Student: The target is methylated-DNA--protein-cysteine methyltransferase from Bacillota: MINKKDNKDKVFYSIYDFPIGKIFIASTQRGVLALFLNHEKKFFSWLNQHFDKNNLYHLQEYNDYLADQLKEYFAGYRQSFEVNLDLRGTEFQKKVWRELQKIPYGKTVTYKELALKVGGANYARAVGGANNKNPISIIIPCHRVIGSDGSLIGYAPGLTIKARLLQLEQYGQTLFNLNFQSQK

The starting minibinder is: MTIAEEIELDIRLHKRGVRHQLKIVEQYAVTEGDFDKAFIILSYIVNRTHMFRDKIEAKIKLL

In silico complex, binder last:
């Protein structure tokens, strides 16, 4: 549970349109706090659970630097992000999220492999739970974690978004974009 | 475990993963009528199969 004593921080949020859908970004002066894909109600519910609504400010320009990096990422030109993170979560969640950040662009690991890095093979379900609670999608790359059989398993923004992110990182946009062009 | 046994395990895991993902394709295409989502998952299966082929080829070279 995030400690409400930290709600003195001002939170600046922004909303951006991308081909994959709407991206909701929130930051403090310490760094990026949240990045949600498509789930507006979940984004604001998460903010209201952790911060006083009087400290939430819609300031579109505040996160433009990250939106510009995301444009490069979705165009296939950027493989890593140059941002500071304001990670809010349990110590176990933060341990998992820090291990996620070590997974290289275009690579995947299994839930079992990630569990071994954070405490042992018996943590695979707990690691899956921490991945589901990842507040900063894409930048903390929980989409890079798959089942030992290659199954997508789960992803809070949705399995089709997980598949699209992996295809972008492993194959670029060319084959993926051709599949959708005929429908427009 | 021998190389041959590793290949047998790899085949079994790949079959399981494809079977799981095909159930998701069926849910999207047949139950929901969402062919765009079904095609995205189909494309994922194709990509995993290419990775599977590369993995098996590398192990055959160790025989």

Tutor: Every structure and outcome here comes from a prediction model, with no lab measurement behind it.

Student: The first round combines G17A, I24L and F39W. Are they worth keeping for binding?

Tutor: No, predicted binding declines sharply. In the parent, the best design so far, Gly17 and Ile24 on the first helix only graze the target, at Asp149 and Ser151 and at Leu159 respectively. Phe39 on the second helix rests against target Asn179. The variant has no reliable placement. Added bulk at 17 or 39 might crowd the interface, but no single substitution can be blamed.

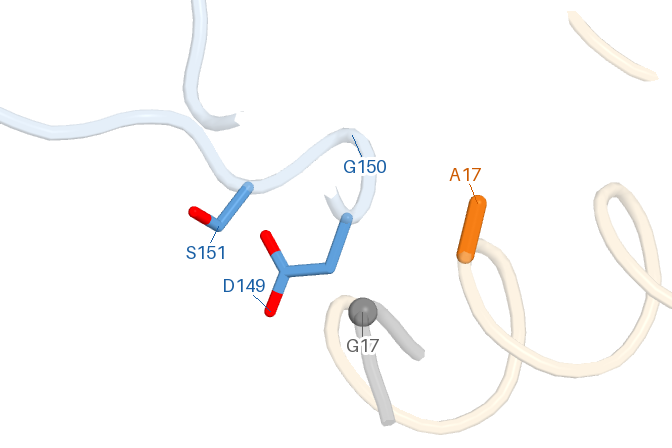
G17A near target Asp149, Gly150 and Ser151, with the old residue gray, the new orange and the target's residues blue. Throughout, dashed lines are the polar contacts of just the one model drawn; the discussion ignores those that don't recur across predictions.

Student: Does I40F improve recognition of the target?

Tutor: No, modelled recognition is far worse. Binder Ile40 lies against target Thr160, Arg164 and Phe180, with a backbone hydrogen bond to Gln167. With phenylalanine, the model cannot settle on a bound arrangement. Both residues are hydrophobic, so the ring is probably too large or the wrong shape.

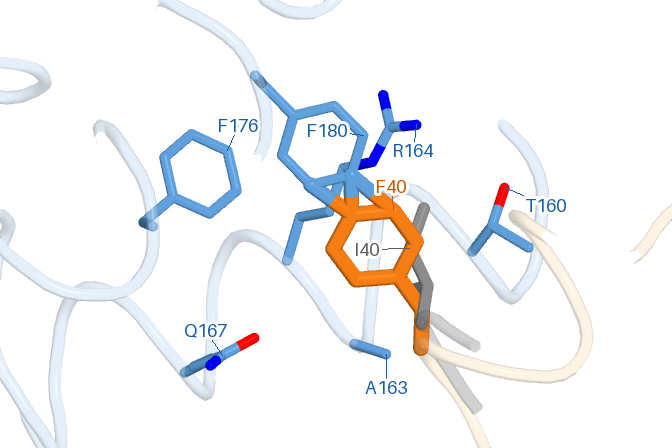
I40F among target Thr160, Arg164, Gln167 and Phe180.

Student: After R16K, D36N and Y44F, does the binder attach better?

Tutor: No, it is predicted to attach less well. Binder Arg16 forms a salt bridge with target Asp149, and Asp36 hydrogen-bonds to target Gln183. Binder Tyr44 bonds to the target's Gly150 backbone while touching Leu152 and Ala163. The substitutions look conservative, yet each alters a polar group in use, and phenylalanine lacks the hydroxyl altogether. No dependable complex emerges, and their effects cannot be separated.

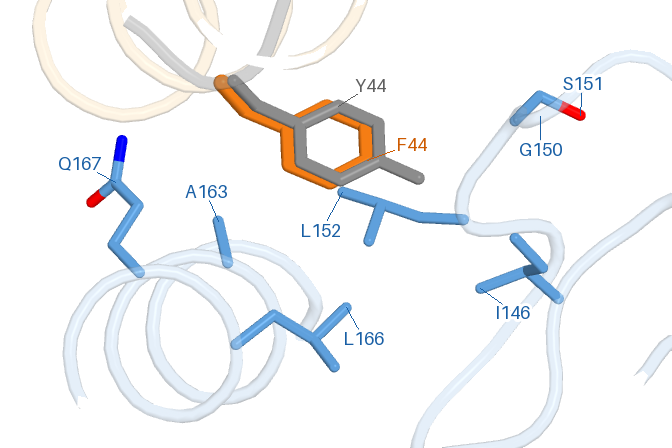
Y44F near target Gly150, Leu152 and Ala163.

Student: Is I40V something I'd regret ordering?

Tutor: No, it improves predicted binding and enters the parent. Binder Val40 still meets target Thr160 and Arg164, though the Phe180 contact and Gln167 bond are gone. Those losses don't explain a gain. Given the phenylalanine result, I infer a tight spot where one carbon fewer lets the helix sit more comfortably.

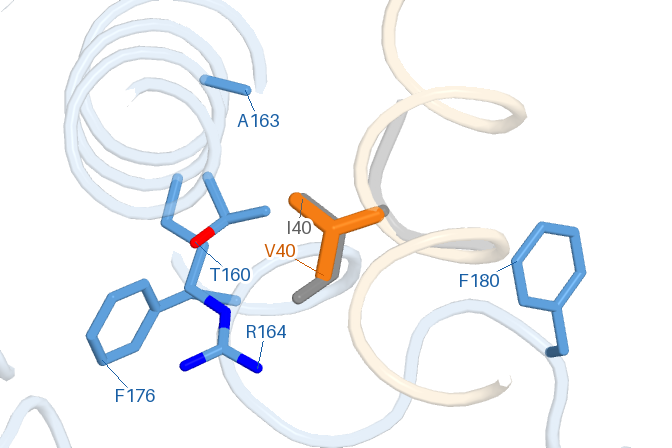
I40V beside target Thr160, Arg164 and Phe180.

Student: Do V40D, S43F and N47Q together gain or lose affinity?

Tutor: They lose a great deal of predicted affinity, and the binder's position becomes uncertain. Aspartate puts a charge where Val40 makes nonpolar contact. Phenylalanine cannot reproduce Ser43's hydrogen bond to target Asn179, and glutamine lengthens Asn47, which lies against target Tyr171. Any of these could be responsible.

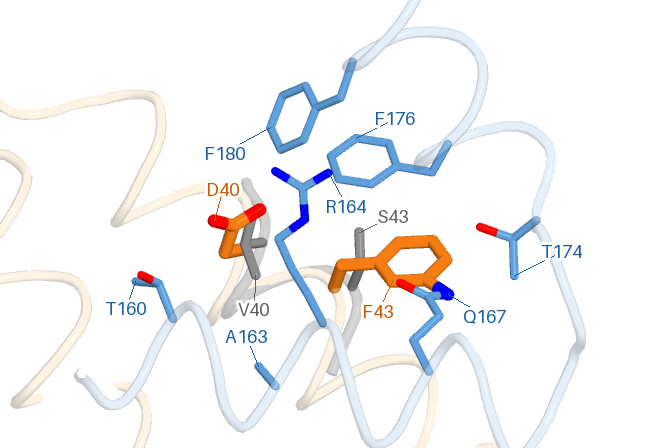
V40D and S43F near target Thr160, Arg164, Gln167 and Phe180.

Student: Would S43Q help or hurt the interaction?

Tutor: Neither, really, in the prediction, so the parent stays. Binder Ser43's hydrogen bond to target Asn179 gives way to glancing contacts with Gln167 and Asn179. That bond appears dispensable, and the position accepts a longer polar side chain.

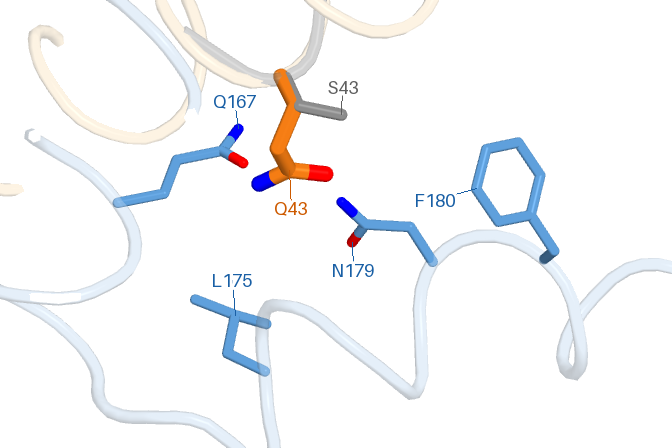
S43Q near target Gln167 and Asn179.

Student: Would R48Y with M51Q be worth keeping?

Tutor: Yes, computed binding improves, and both carry forward. On the binder's second helix, Arg48 only brushes target Ile146 and Gly150, whereas Tyr48 lies against Asp149 and Gly150. Met51 hardly reaches target Gln170 and Tyr171, whereas Gln51 hydrogen-bonds to both. A flat ring plausibly suits the loop, and an amide those polar helix residues, but the credit belongs to the pair.

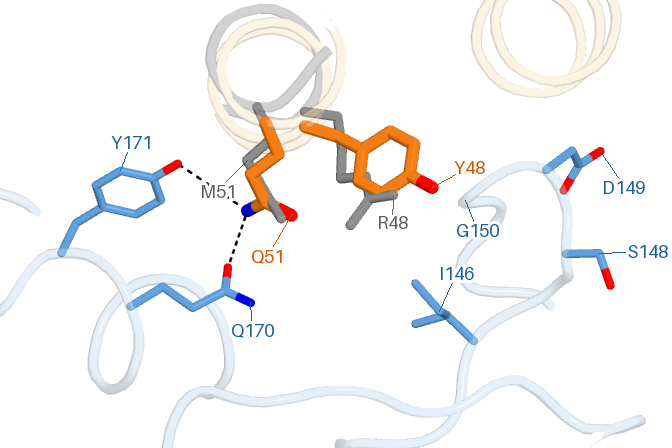
R48Y and M51Q with target Asp149, Gly150, Gln170 and Tyr171.

Student: Does combining V40I and Y48R improve recognition?

Tutor: No, predicted recognition worsens. Both restore starting residues. Binder Ile40 touches target Thr160 and Arg164 just as valine does, while Arg48 gives up the ring's packing and again only skims the loop. That fits a useful role for Tyr48, but isoleucine was also the poorer choice earlier, so either may contribute.

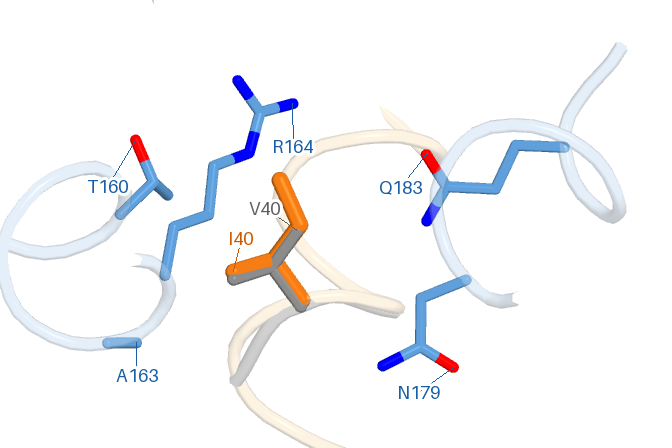
V40I near target Thr160, Ala163 and Arg164.

Student: After R16N, does the binder attach better?

Tutor: No, it attaches far less well in the model. Binder Arg16 both packs against target Asp149 and pairs with its charge. Short, neutral asparagine scarcely reaches it. Binder Tyr48 gains a hydrogen bond to the target's Gly150 backbone, which does not compensate. The salt bridge looks like an important anchor.

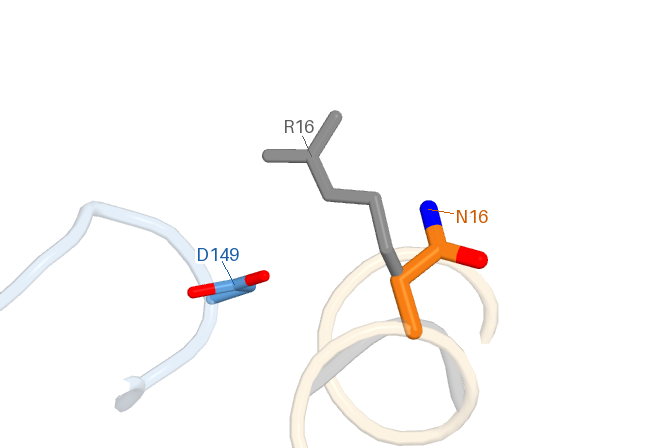
R16N beside target Asp149.

Student: Would I regret ordering V40T?

Tutor: Probably; predicted binding gets much worse. Binder Thr40 keeps the contacts with target Thr160 and Arg164 and even adds a hydrogen bond to Arg164, while binder His20 loses its bond to target Ser151. Threonine is about valine's size, so polarity is the likely problem. A partly buried hydroxyl may cost more in lost hydration than its new bond returns.

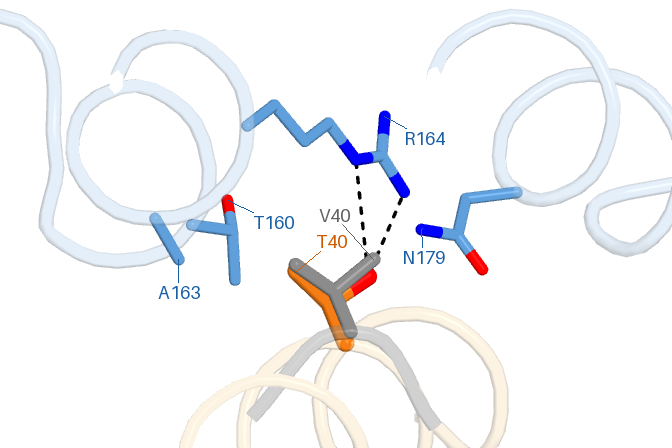
V40T beside target Thr160, Ala163 and Arg164.

Student: Does the L13H, Y44V and N47Y variant gain or lose affinity?

Tutor: It loses predicted affinity heavily, with no trustworthy bound structure. In the parent, Leu13 rests on target Asp149, Tyr44 spans target Gly150, Leu152 and Ala163, and Asn47 meets target Tyr171. Valine lacks tyrosine's reach and hydroxyl, while 13 becomes more polar and 47 much bulkier. The cause could lie at any of them.

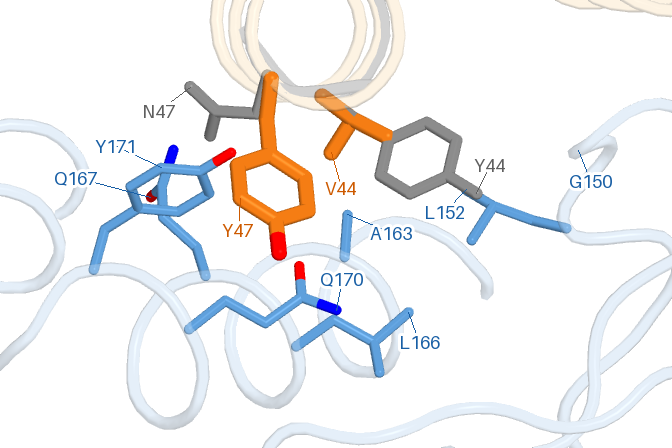
N47Y and Y44V laid onto the parent's pose, near target Gly150, Leu152 and Tyr171.

Student: Would N47V help or hurt?

Tutor: It is predicted to hurt badly. Binder Asn47 packs against target Tyr171 and shares a backbone hydrogen bond with it; with valine, the binder finds no convincing placement. Valine is nonpolar and branches close to the backbone, so it may disturb that close approach or the helix itself.

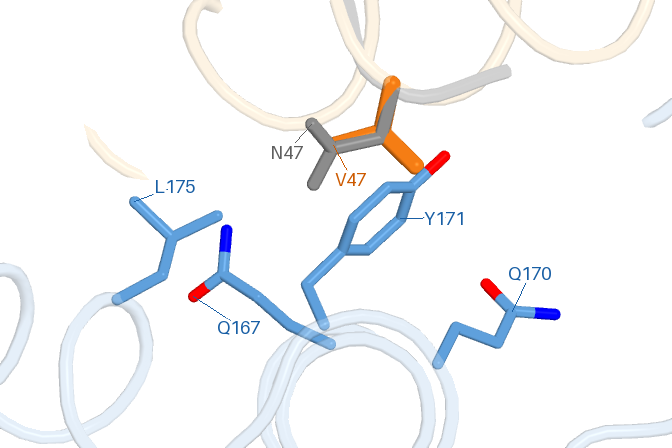
N47V laid onto the parent's pose, near target Gln167, Gln170 and Tyr171.

Student: Are Q21N, D36E and S43Q worth keeping together?

Tutor: Yes, predicted binding improves, and this becomes the parent. Binder Gln21 bonds to the target's Leu152 backbone; the shorter Asn21 bonds to both Gly150 and Leu152, still touching Ser151. Binder His20 switches its bond from Ser151 to the Leu152 backbone.

Binder Asp36 by now only grazes target Ser182 and Gln183, but the longer Glu36 reaches a salt bridge with Arg164 and contacts Phe180. Binder Gln43 sits against target Gln167 more fully than serine. S43Q alone was neutral earlier, which points toward the other two without distinguishing them.

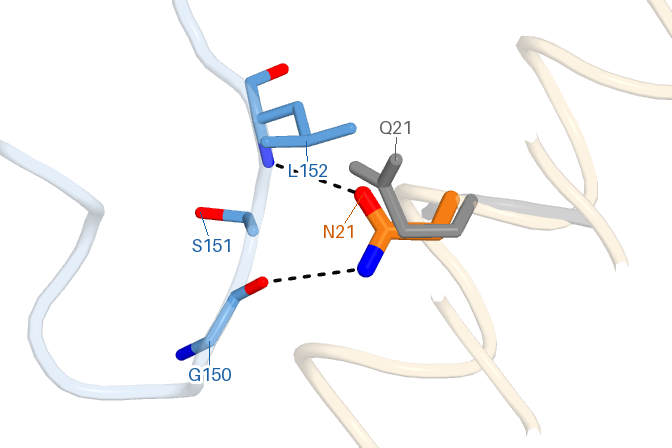
Q21N beside target Gly150, Ser151 and Leu152.

Student: Does Y44N improve recognition?

Tutor: No, computed recognition is far worse. Binder Tyr44 bonds to the target's Gly150 backbone and now lies against Leu152 and Leu166. With asparagine the binder docks differently, and Asn44 contacts target Tyr62 and Tyr65, bonding to the former's backbone. The original site seems to need a ring that covers the leucines while carrying a hydroxyl to the loop.

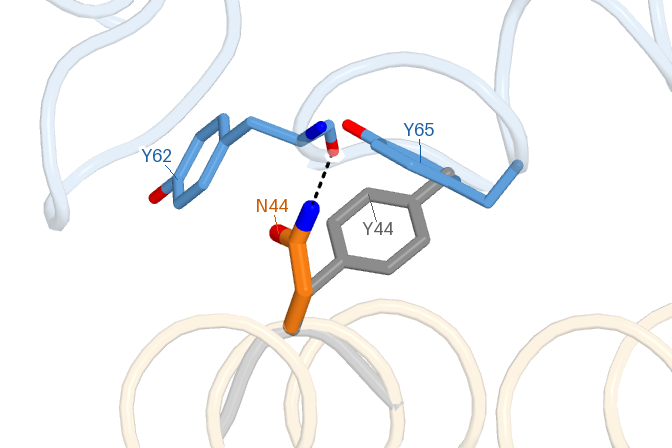
Y44N near target Tyr62 and Tyr65, with the old binder laid onto the new pose.

Student: With L13I and N21H, does it attach better?

Tutor: No, predicted attachment is much weaker. Binder Ile13 still touches target Asp149. His21 keeps the Leu152 backbone bond but loses the one to Gly150. Elsewhere, binder Arg16 loses its packing on Asp149, His20 its Leu152 bond and Ile24 its Leu159 contact, although Tyr44 and Tyr48 gain contacts. Either substitution might be shifting the first helix against the loop.

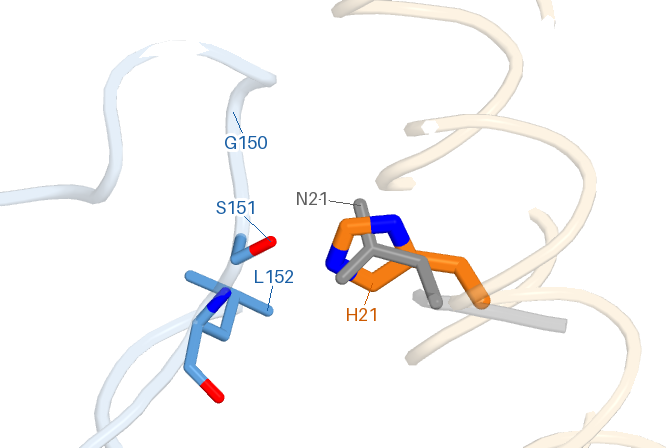
N21H beside target Gly150, Ser151 and Leu152.

Student: Is L13P an order I'd regret?

Tutor: Probably; modelled binding falls steeply. Binder Pro13 makes only marginal contact with target Asp149, where leucine packs. Both salt bridges disappear, from binder Arg16 to Asp149 and from Glu36 to Arg164, and new contacts by Tyr44 and Tyr48 don't make up for it. Proline lacks the backbone NH a helix needs, so distortion is a likely cause.

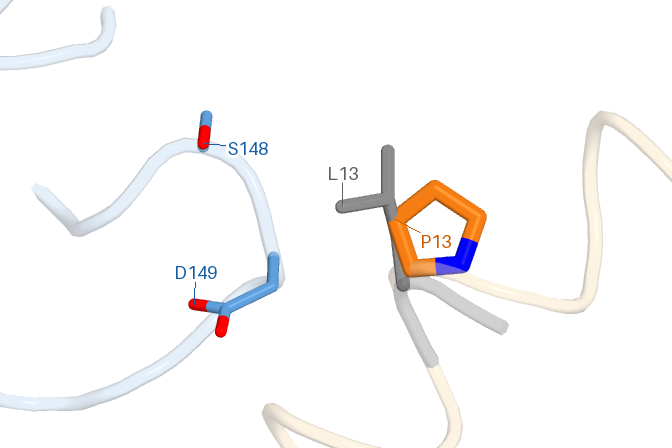
L13P beside target Ser148 and Asp149.

Student: Do L9E, V40I and Q43S gain or lose affinity?

Tutor: Neither; predicted affinity is about the same, and the parent stands. Binder position 9 has no consistent target contact either way. Ile40 keeps target Thr160 and Arg164 but loses the Phe180 contact valine makes in this parent. Ser43 draws back from target Gln167, and binder Gln51 regains a bond to Tyr171. Effects may cancel, but isoleucine is tolerable in this combination.

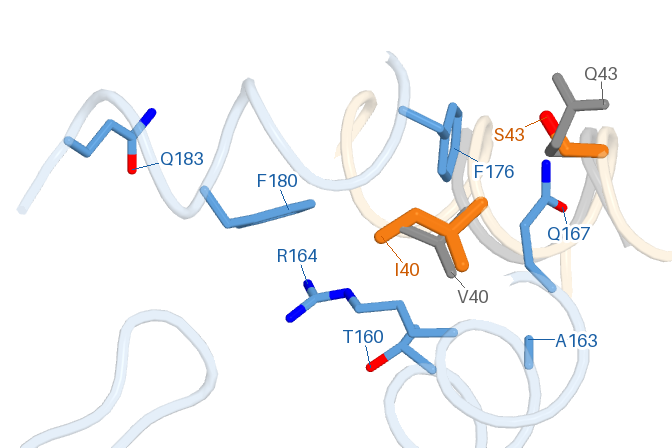
V40I and Q43S near target Thr160, Arg164, Gln167 and Phe180.

Student: Would G17Y, F39L and Q51L help or hurt?

Tutor: They hurt severely in the prediction, leaving no credible docking. Tyrosine adds a large ring where binder Gly17 sits close to target Asp149 and Ser151. Leucine at 39 removes the ring resting on target Phe180, and at 51 it cannot hydrogen-bond to target Gln170. Crowding at 17 is plausible but untested alone.

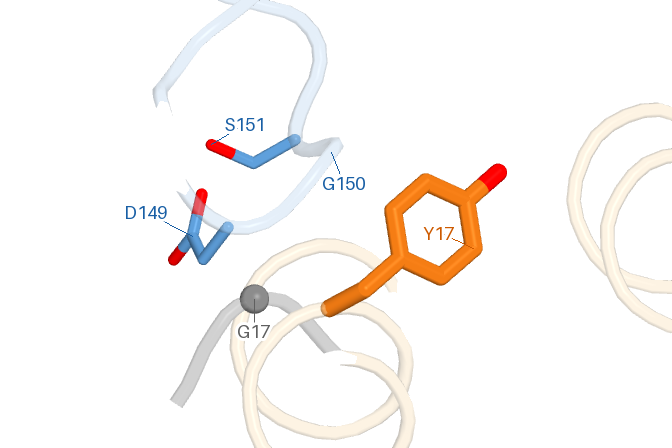
G17Y near target Asp149, Gly150 and Ser151.

Student: Which design is best overall?

Tutor: The one carrying Q21N, D36E, I40V, S43Q, R48Y and M51Q. It has a confidently modelled interface and is predicted to bind far better than the start: MTIAEEIELDIRLHKRGVRHNLKIVEQYAVTEGDFEKAFVILQYIVNYTHQFRDKIEAKIKLL

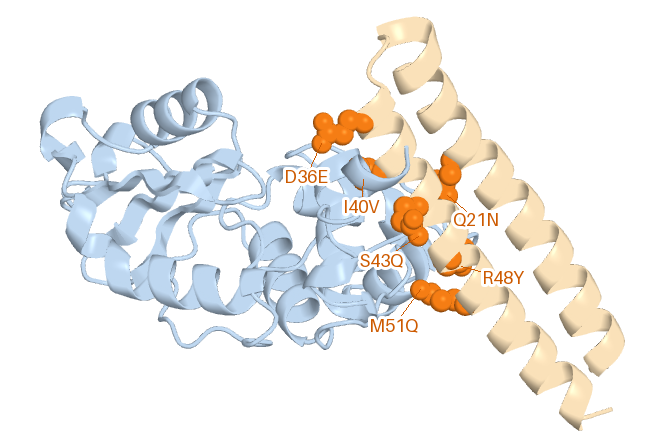
The final complex, with the target pale blue, the binder pale orange and side chains that differ from the start as orange spheres.

Student: What does this target want from a binder?

Tutor: The predictions favor gripping its Asp149 to Leu152 loop and the neighboring helix together. At the loop, they favor binder Arg16 for a salt bridge to Asp149, Leu13 packed alongside, and His20 and Asn21 for backbone hydrogen bonds. Binder Tyr44 links loop and helix, and Tyr48 adds a flat surface against the loop.

Along the target helix, they favor a small hydrophobic residue at binder position 40, preferably valine, facing Thr160 and Arg164, and Asn47 against Tyr171. Glu36 pairing with Arg164 and Gln51 bonding to Gln170 fit well, though they and Asn21 and Tyr48 arrived only in combinations. Position 43 accepts serine or glutamine.

The predictions argue against a ring or hydroxyl at 40, short replacements for Arg16 or Tyr44, valine at 47 and proline at 13. Enlarging Gly17 is also suspect, on weaker evidence.